The target is a TfoX N-terminal domain-containing protein from bacteria: MRRPSAARGTLKSMRVTDGFRAFVLEQLSRVKAVRARAMFGGVGLYAGDLFFGIVAADTLYLKVDDSNRARYEAAGMKPFKPYAERAMTMSYYQVPAHVIEDADELAAWARASVRAAERARTQGPVRRRR

The starting binder is a nanobody, numbered sequentially along its chain: DVQLVESGGGSVQAGGSLRLSCAASGRISEFNQMAWFRQAPGKEREFVVAIDAFNGETSYADSVKGRFTISVDNAKDTVYLQMNSLKPEDTAVYYCAAAREDPRTGKPKDYWGLGTQVTVSS

All structures and outcomes here reflect a computational view of the interface, and none is a laboratory measurement.

The first mutant combines F to I at position 54 and G to D at position 56, both in CDR2, with D to N at position 110 in CDR3, and is predicted to improve binding. I54 keeps the contacts with target R37 and Y46 but leaves D49. D56 brushes target R128, while N110 stays against target F40. These modest changes do not explain the gain. This mutant becomes the baseline.

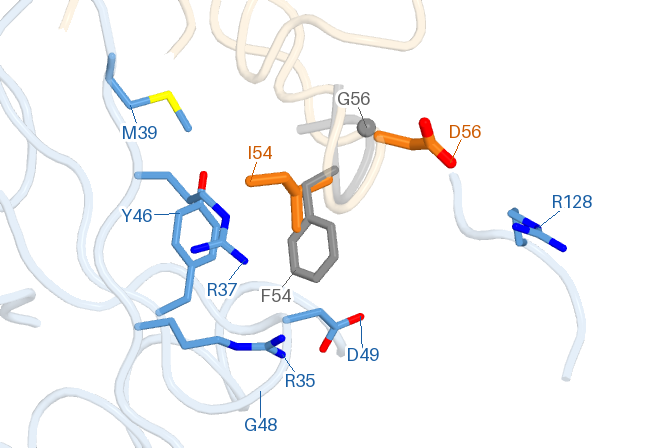
F to I at position 54 and G to D at position 56 near target R37, Y46, D49 and R128, with old side chains gray, new ones orange and target residues blue. Each close-up shows one of several predicted models, with close polar atoms joined by dashes; the description keeps to bonds found in a majority of the models.

Relative to the baseline, E to S at position 101, P to A at position 108 and Y to L at position 111 make the nanobody a far poorer predicted binder. In CDR3, S101 still hydrogen-bonds to the backbone of target A38, but both it and A108 give up close packing there. Position 111 has no lasting contact either way. The binder shifts and its E57 loses a salt bridge to target R121. Smaller side chains may leave A38 poorly covered.

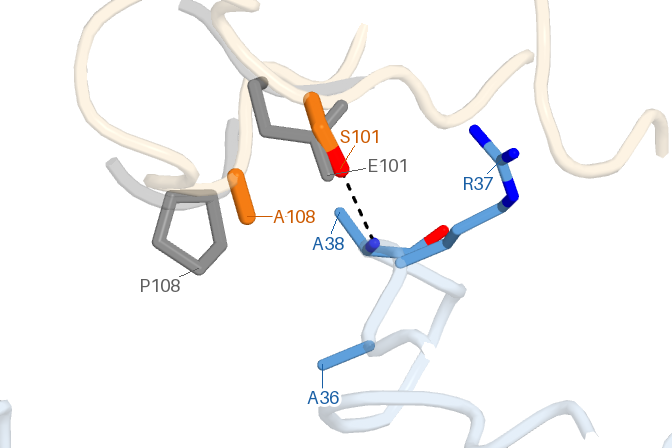
E to S at position 101 and P to A at position 108 beside target A36, R37 and A38.

Changing Q to I at position 33, D to P at position 52 and K to Y at position 107 seems to hurt predicted binding severely. The mutant cannot be placed reliably. In the baseline, Q33 in CDR1 lies against target M39 and F40 and hydrogen-bonds to the F40 backbone, D52 in CDR2 bonds to target Y46, and K107 in CDR3 pairs with target D18. Isoleucine and proline lack hydrogen-bonding side chains and tyrosine lacks the charge, so any of the three could be responsible.

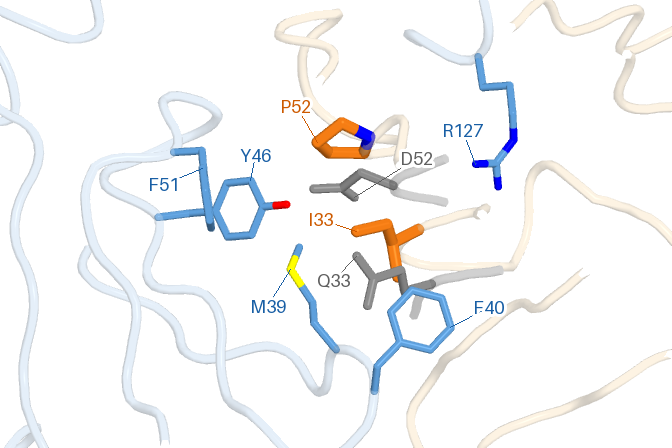
Q to I at position 33 and D to P at position 52 near target M39, F40 and Y46.

Binding is modelled for A to I at position 97 with N to D at position 110, which together neither help nor hurt. Both CDR3 residues still touch target F40, and D110 adds a hydrogen bond to the backbone of target G41. Binder N55 gains contact with target D49, but framework F37 loses F40, so gains and losses may cancel. The baseline is unchanged.

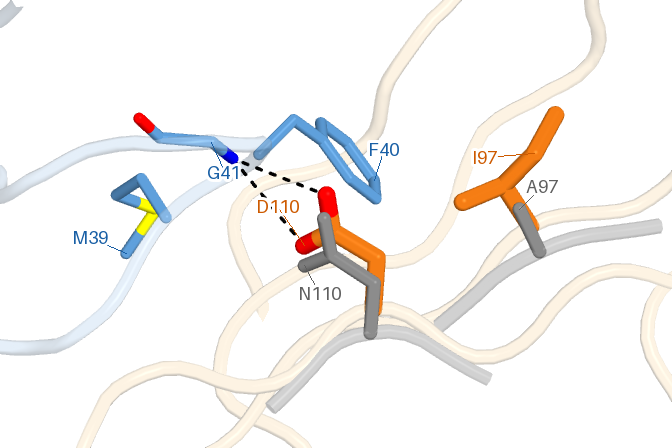
A to I at position 97 and N to D at position 110 around target M39, F40 and G41.

The combination of I to E at position 54, D to G at position 56 and E to D at position 101 is predicted to weaken binding greatly. E54 trades packing against target R37 and Y46 for salt bridges to R35 and R37, G56 leaves target R128, and D101 adds a salt bridge to target R21. However, the binder moves: its D52 loses packing with target Y46, N55 its bond to the target D49 backbone, and E57 its pairing with target R121. The new charge pairs apparently cannot compensate for a displaced CDR2.

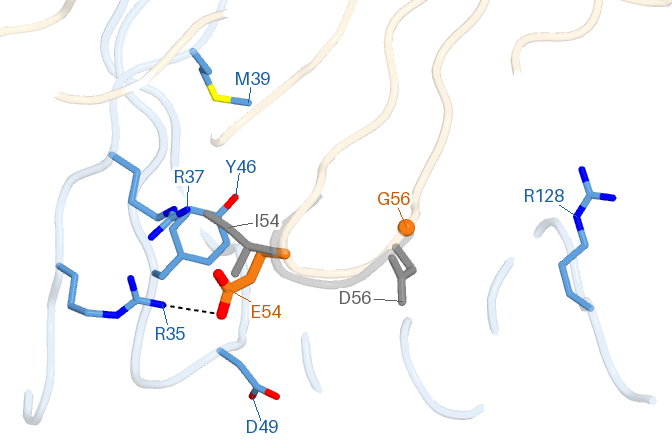
I to E at position 54 and D to G at position 56 near target R35, R37, Y46 and R128.

Against the baseline, Q to E at position 33, S to D at position 59 and G to N at position 106 yield a better predicted binder. E33 preserves the contacts with target M39 and F40 and adds a salt bridge to R86. In CDR2, where serine only grazed target M88, D59 rests against it, hydrogen-bonds to its backbone and also pairs with R86. N106 makes no lasting contact, and framework F47 leaves M88. Acidic groups converging on the positive R86 plausibly explain the gain. All three mutations enter the baseline.

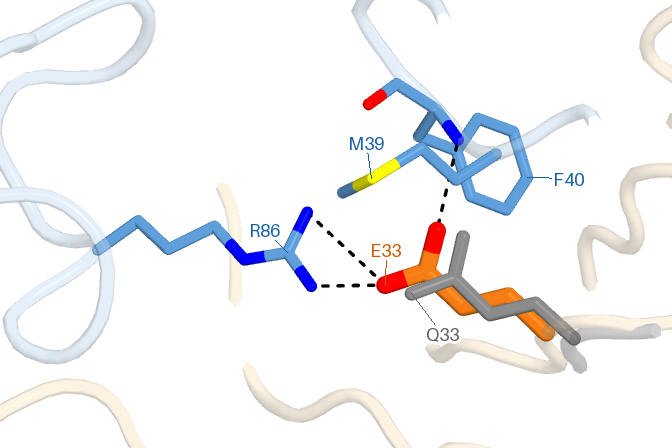
Q to E at position 33 with target M39, F40 and R86.

Changing D to S at position 52 and E to N at position 101 seems to help predicted binding. S52 retains the hydrogen bond to target Y46 with less packing. N101 gives up packing on target R37 and A38 but bonds to the backbone of A36 as well as A38, a role suited to an amide that can both donate and accept hydrogen bonds. Binder D59 also settles against target R86 and bonds to the A87 backbone, although E57 loses its salt bridge to target R121. The pair is carried forward.

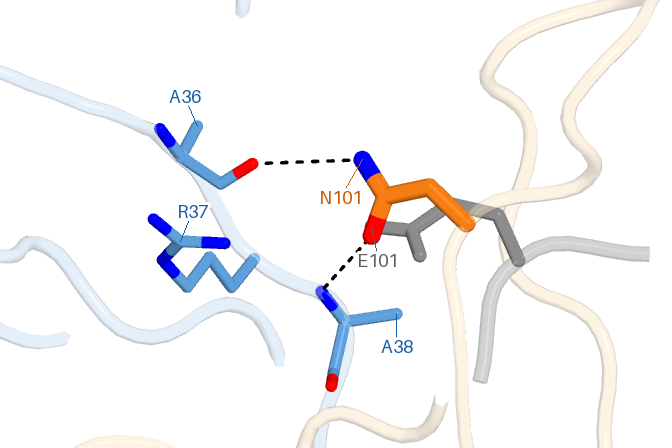
E to N at position 101 alongside target A36, R37 and A38.

Binding is computed for N to G at position 32, S to D at position 52 and I to E at position 54, which hurt it badly. No dependable placement emerges. Glycine removes the CDR1 side chain that touches target R37, at a residue that also bonds to the A38 backbone. D52 was accommodated earlier, but together with E54 it puts added negative charge near target D49, which may be repulsive.

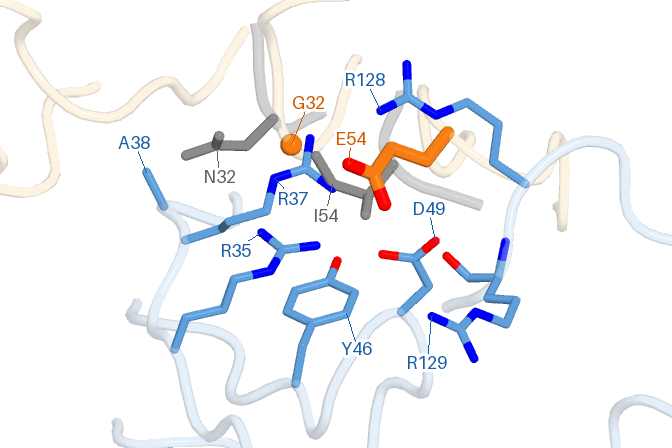
N to G at position 32 and I to E at position 54 near target R37, A38, Y46 and D49.

Together, A to I at position 97, A to G at position 98 and N to R at position 110 sharply weaken predicted binding and leave the binder's position uncertain. All three original residues border target F40, A98 only lightly. Because I97 was tolerated alongside D110, a more flexible G98 or a bulky, positive R110 is the likelier cause.

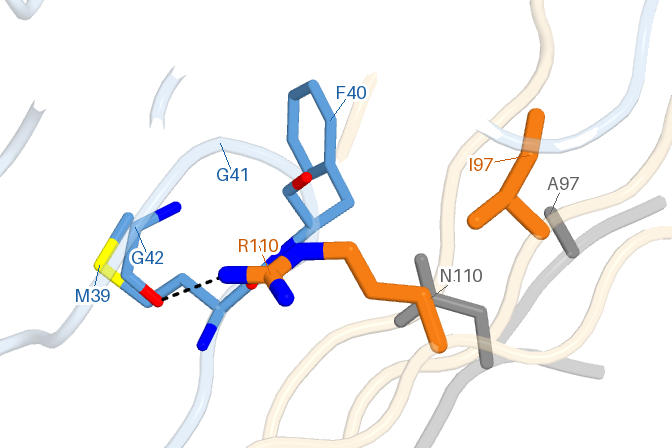
A to I at position 97 and N to R at position 110 around target F40, G41 and G42.

Compared with the baseline, I to F at position 54 and A to G at position 97 give a much poorer predicted binder. F54 touches target R37, Y46 and D49 as isoleucine does, but binder S52 loses its bond to Y46 and N55 disengages from D49. G97 retains only slight contact with target F40. New contacts with target E85, D18 and L11 do not make up the difference. The ring may unsettle its CDR2 neighbors, and glycine may leave a gap beside F40.

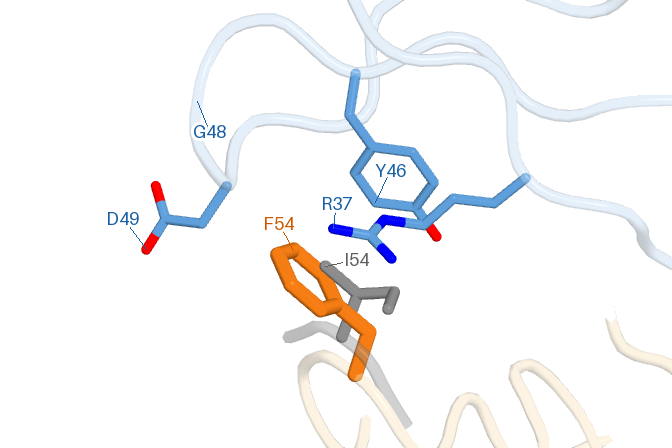
I to F at position 54 with target R37, Y46, G48 and D49.

Changing S to I at position 52 and R to K at position 100 seems very damaging to predicted binding, and no trustworthy complex results. R100 in CDR3 only skims target A38, and lysine keeps its charge. The stronger suspect is I52, which is bulkier than serine and cannot supply its hydrogen bond to target Y46.

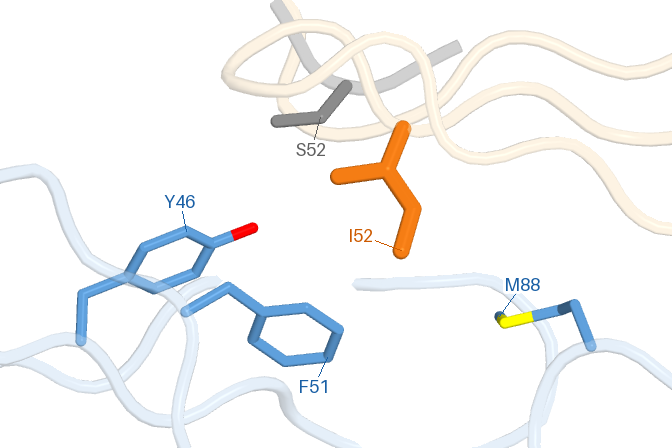
S to I at position 52 near target Y46, F51 and M88.

Binding is predicted for E to Q at position 33, A to W at position 98 and K to Y at position 107, which hurt it heavily. The binding mode is unresolved. Q33 served in earlier baselines but cannot form the salt bridge to target R86. Tryptophan may be too large where A98 just reaches target F40, whereas Y107 replaces only a faint contact with target D18.

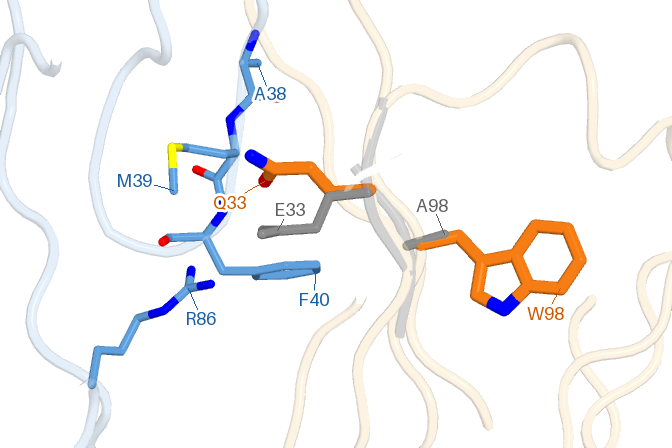
E to Q at position 33 and A to W at position 98, overlaid on the baseline pose, near target M39, F40 and R86.

Pairing E to R at position 33 with P to V at position 108 is expected to weaken binding drastically, with no credible placement. Arginine puts a positive charge where glutamate pairs with target R86, which probably causes repulsion. Valine also replaces the rigid proline resting on target A38 and may reshape CDR3.

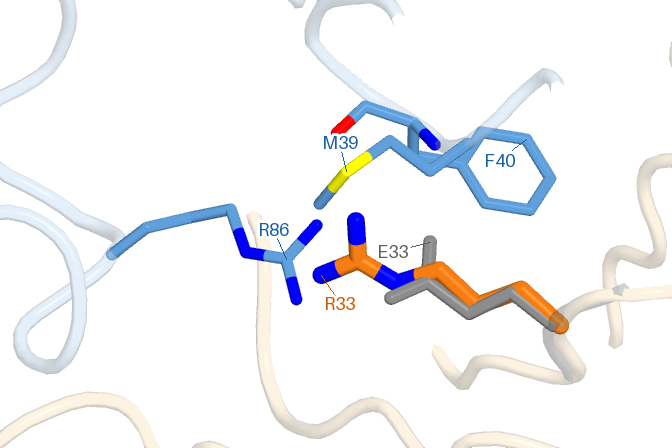
E to R at position 33, overlaid on the baseline pose, with target M39, F40 and R86.

Relative to the baseline, N to I at position 55, E to F at position 57 and R to S at position 100 make a far weaker predicted binder. I55 exchanges the hydrogen bond to the target D49 backbone for contact with F51, F57 moves from the edge of target F51 onto M88, and S100 remains marginal at target A38. The binder shifts, separating S52 from its bond to target Y46 and I54 from D49. Added hydrophobic contact seems a poor substitute for the CDR2 hydrogen bonds, despite new CDR3 contacts with target A38 and R21.

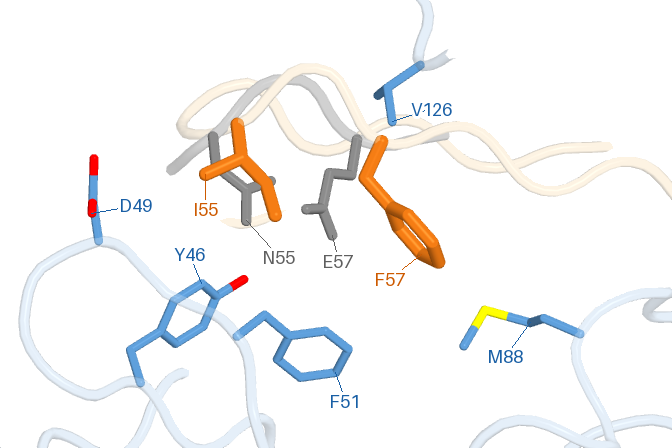
N to I at position 55 and E to F at position 57 near target D49, F51 and M88.

Changing R to N at position 100, N to W at position 101 and N to D at position 106 seems to hurt predicted binding greatly, leaving no well-defined complex. R100 and N106 only brush target A38 and R21, respectively. The likeliest cause is W101, a large ring replacing the small amide that bonds to the backbone of target A36 and A38.

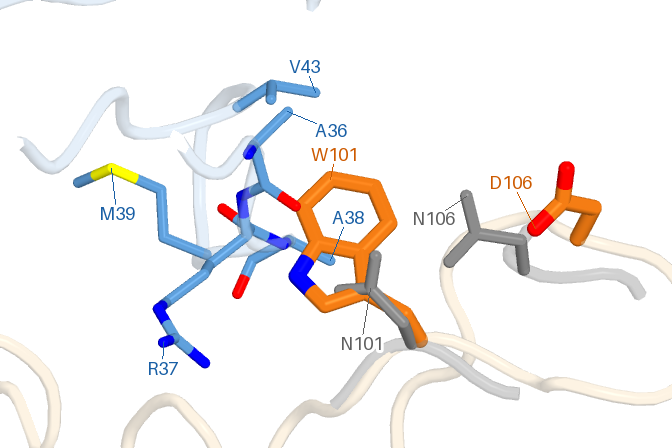
N to W at position 101 and N to D at position 106, overlaid on the baseline pose, near target A36, R37 and A38.

The best design overall is the seventh mutant, carrying E33, S52, I54, D56, D59, N101, N106 and N110. It has a confidently modelled interface and is predicted to bind far better than the starting nanobody: DVQLVESGGGSVQAGGSLRLSCAASGRISEFNEMAWFRQAPGKEREFVVAISAINDETDYADSVKGRFTISVDNAKDTVYLQMNSLKPEDTAVYYCAAARNDPRTNKPKNYWGLGTQVTVSS

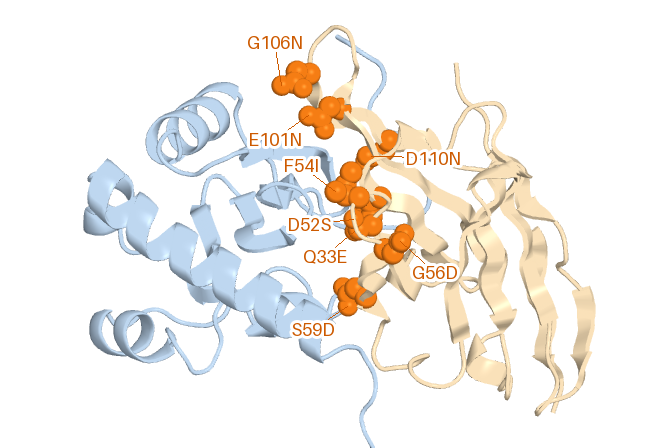
The final complex, with the target pale blue, the binder pale orange and side chains that differ from the start as orange spheres.

The predictions favor a binder that surrounds target F40, here with A35, F37, A97, A99, N110 and W112, and follows the neighboring strand with N32, N101 and P108, the asparagines bonding to its backbone. They favor acidic residues at binder positions 33 and 59 facing target R86. In CDR2, they favor a small hydrogen-bonding residue at 52 for target Y46, isoleucine at 54 against target R37 and Y46, and asparagine at 55 for the target D49 backbone.

Disfavored mutants include those with a positive charge at binder position 33, an acid at 54, nonpolar residues at 52 or 55, glycine at 97, a large ring at 98 or 101, or a replacement for P108. Since every mutant combines mutations, these single-position preferences remain inferences.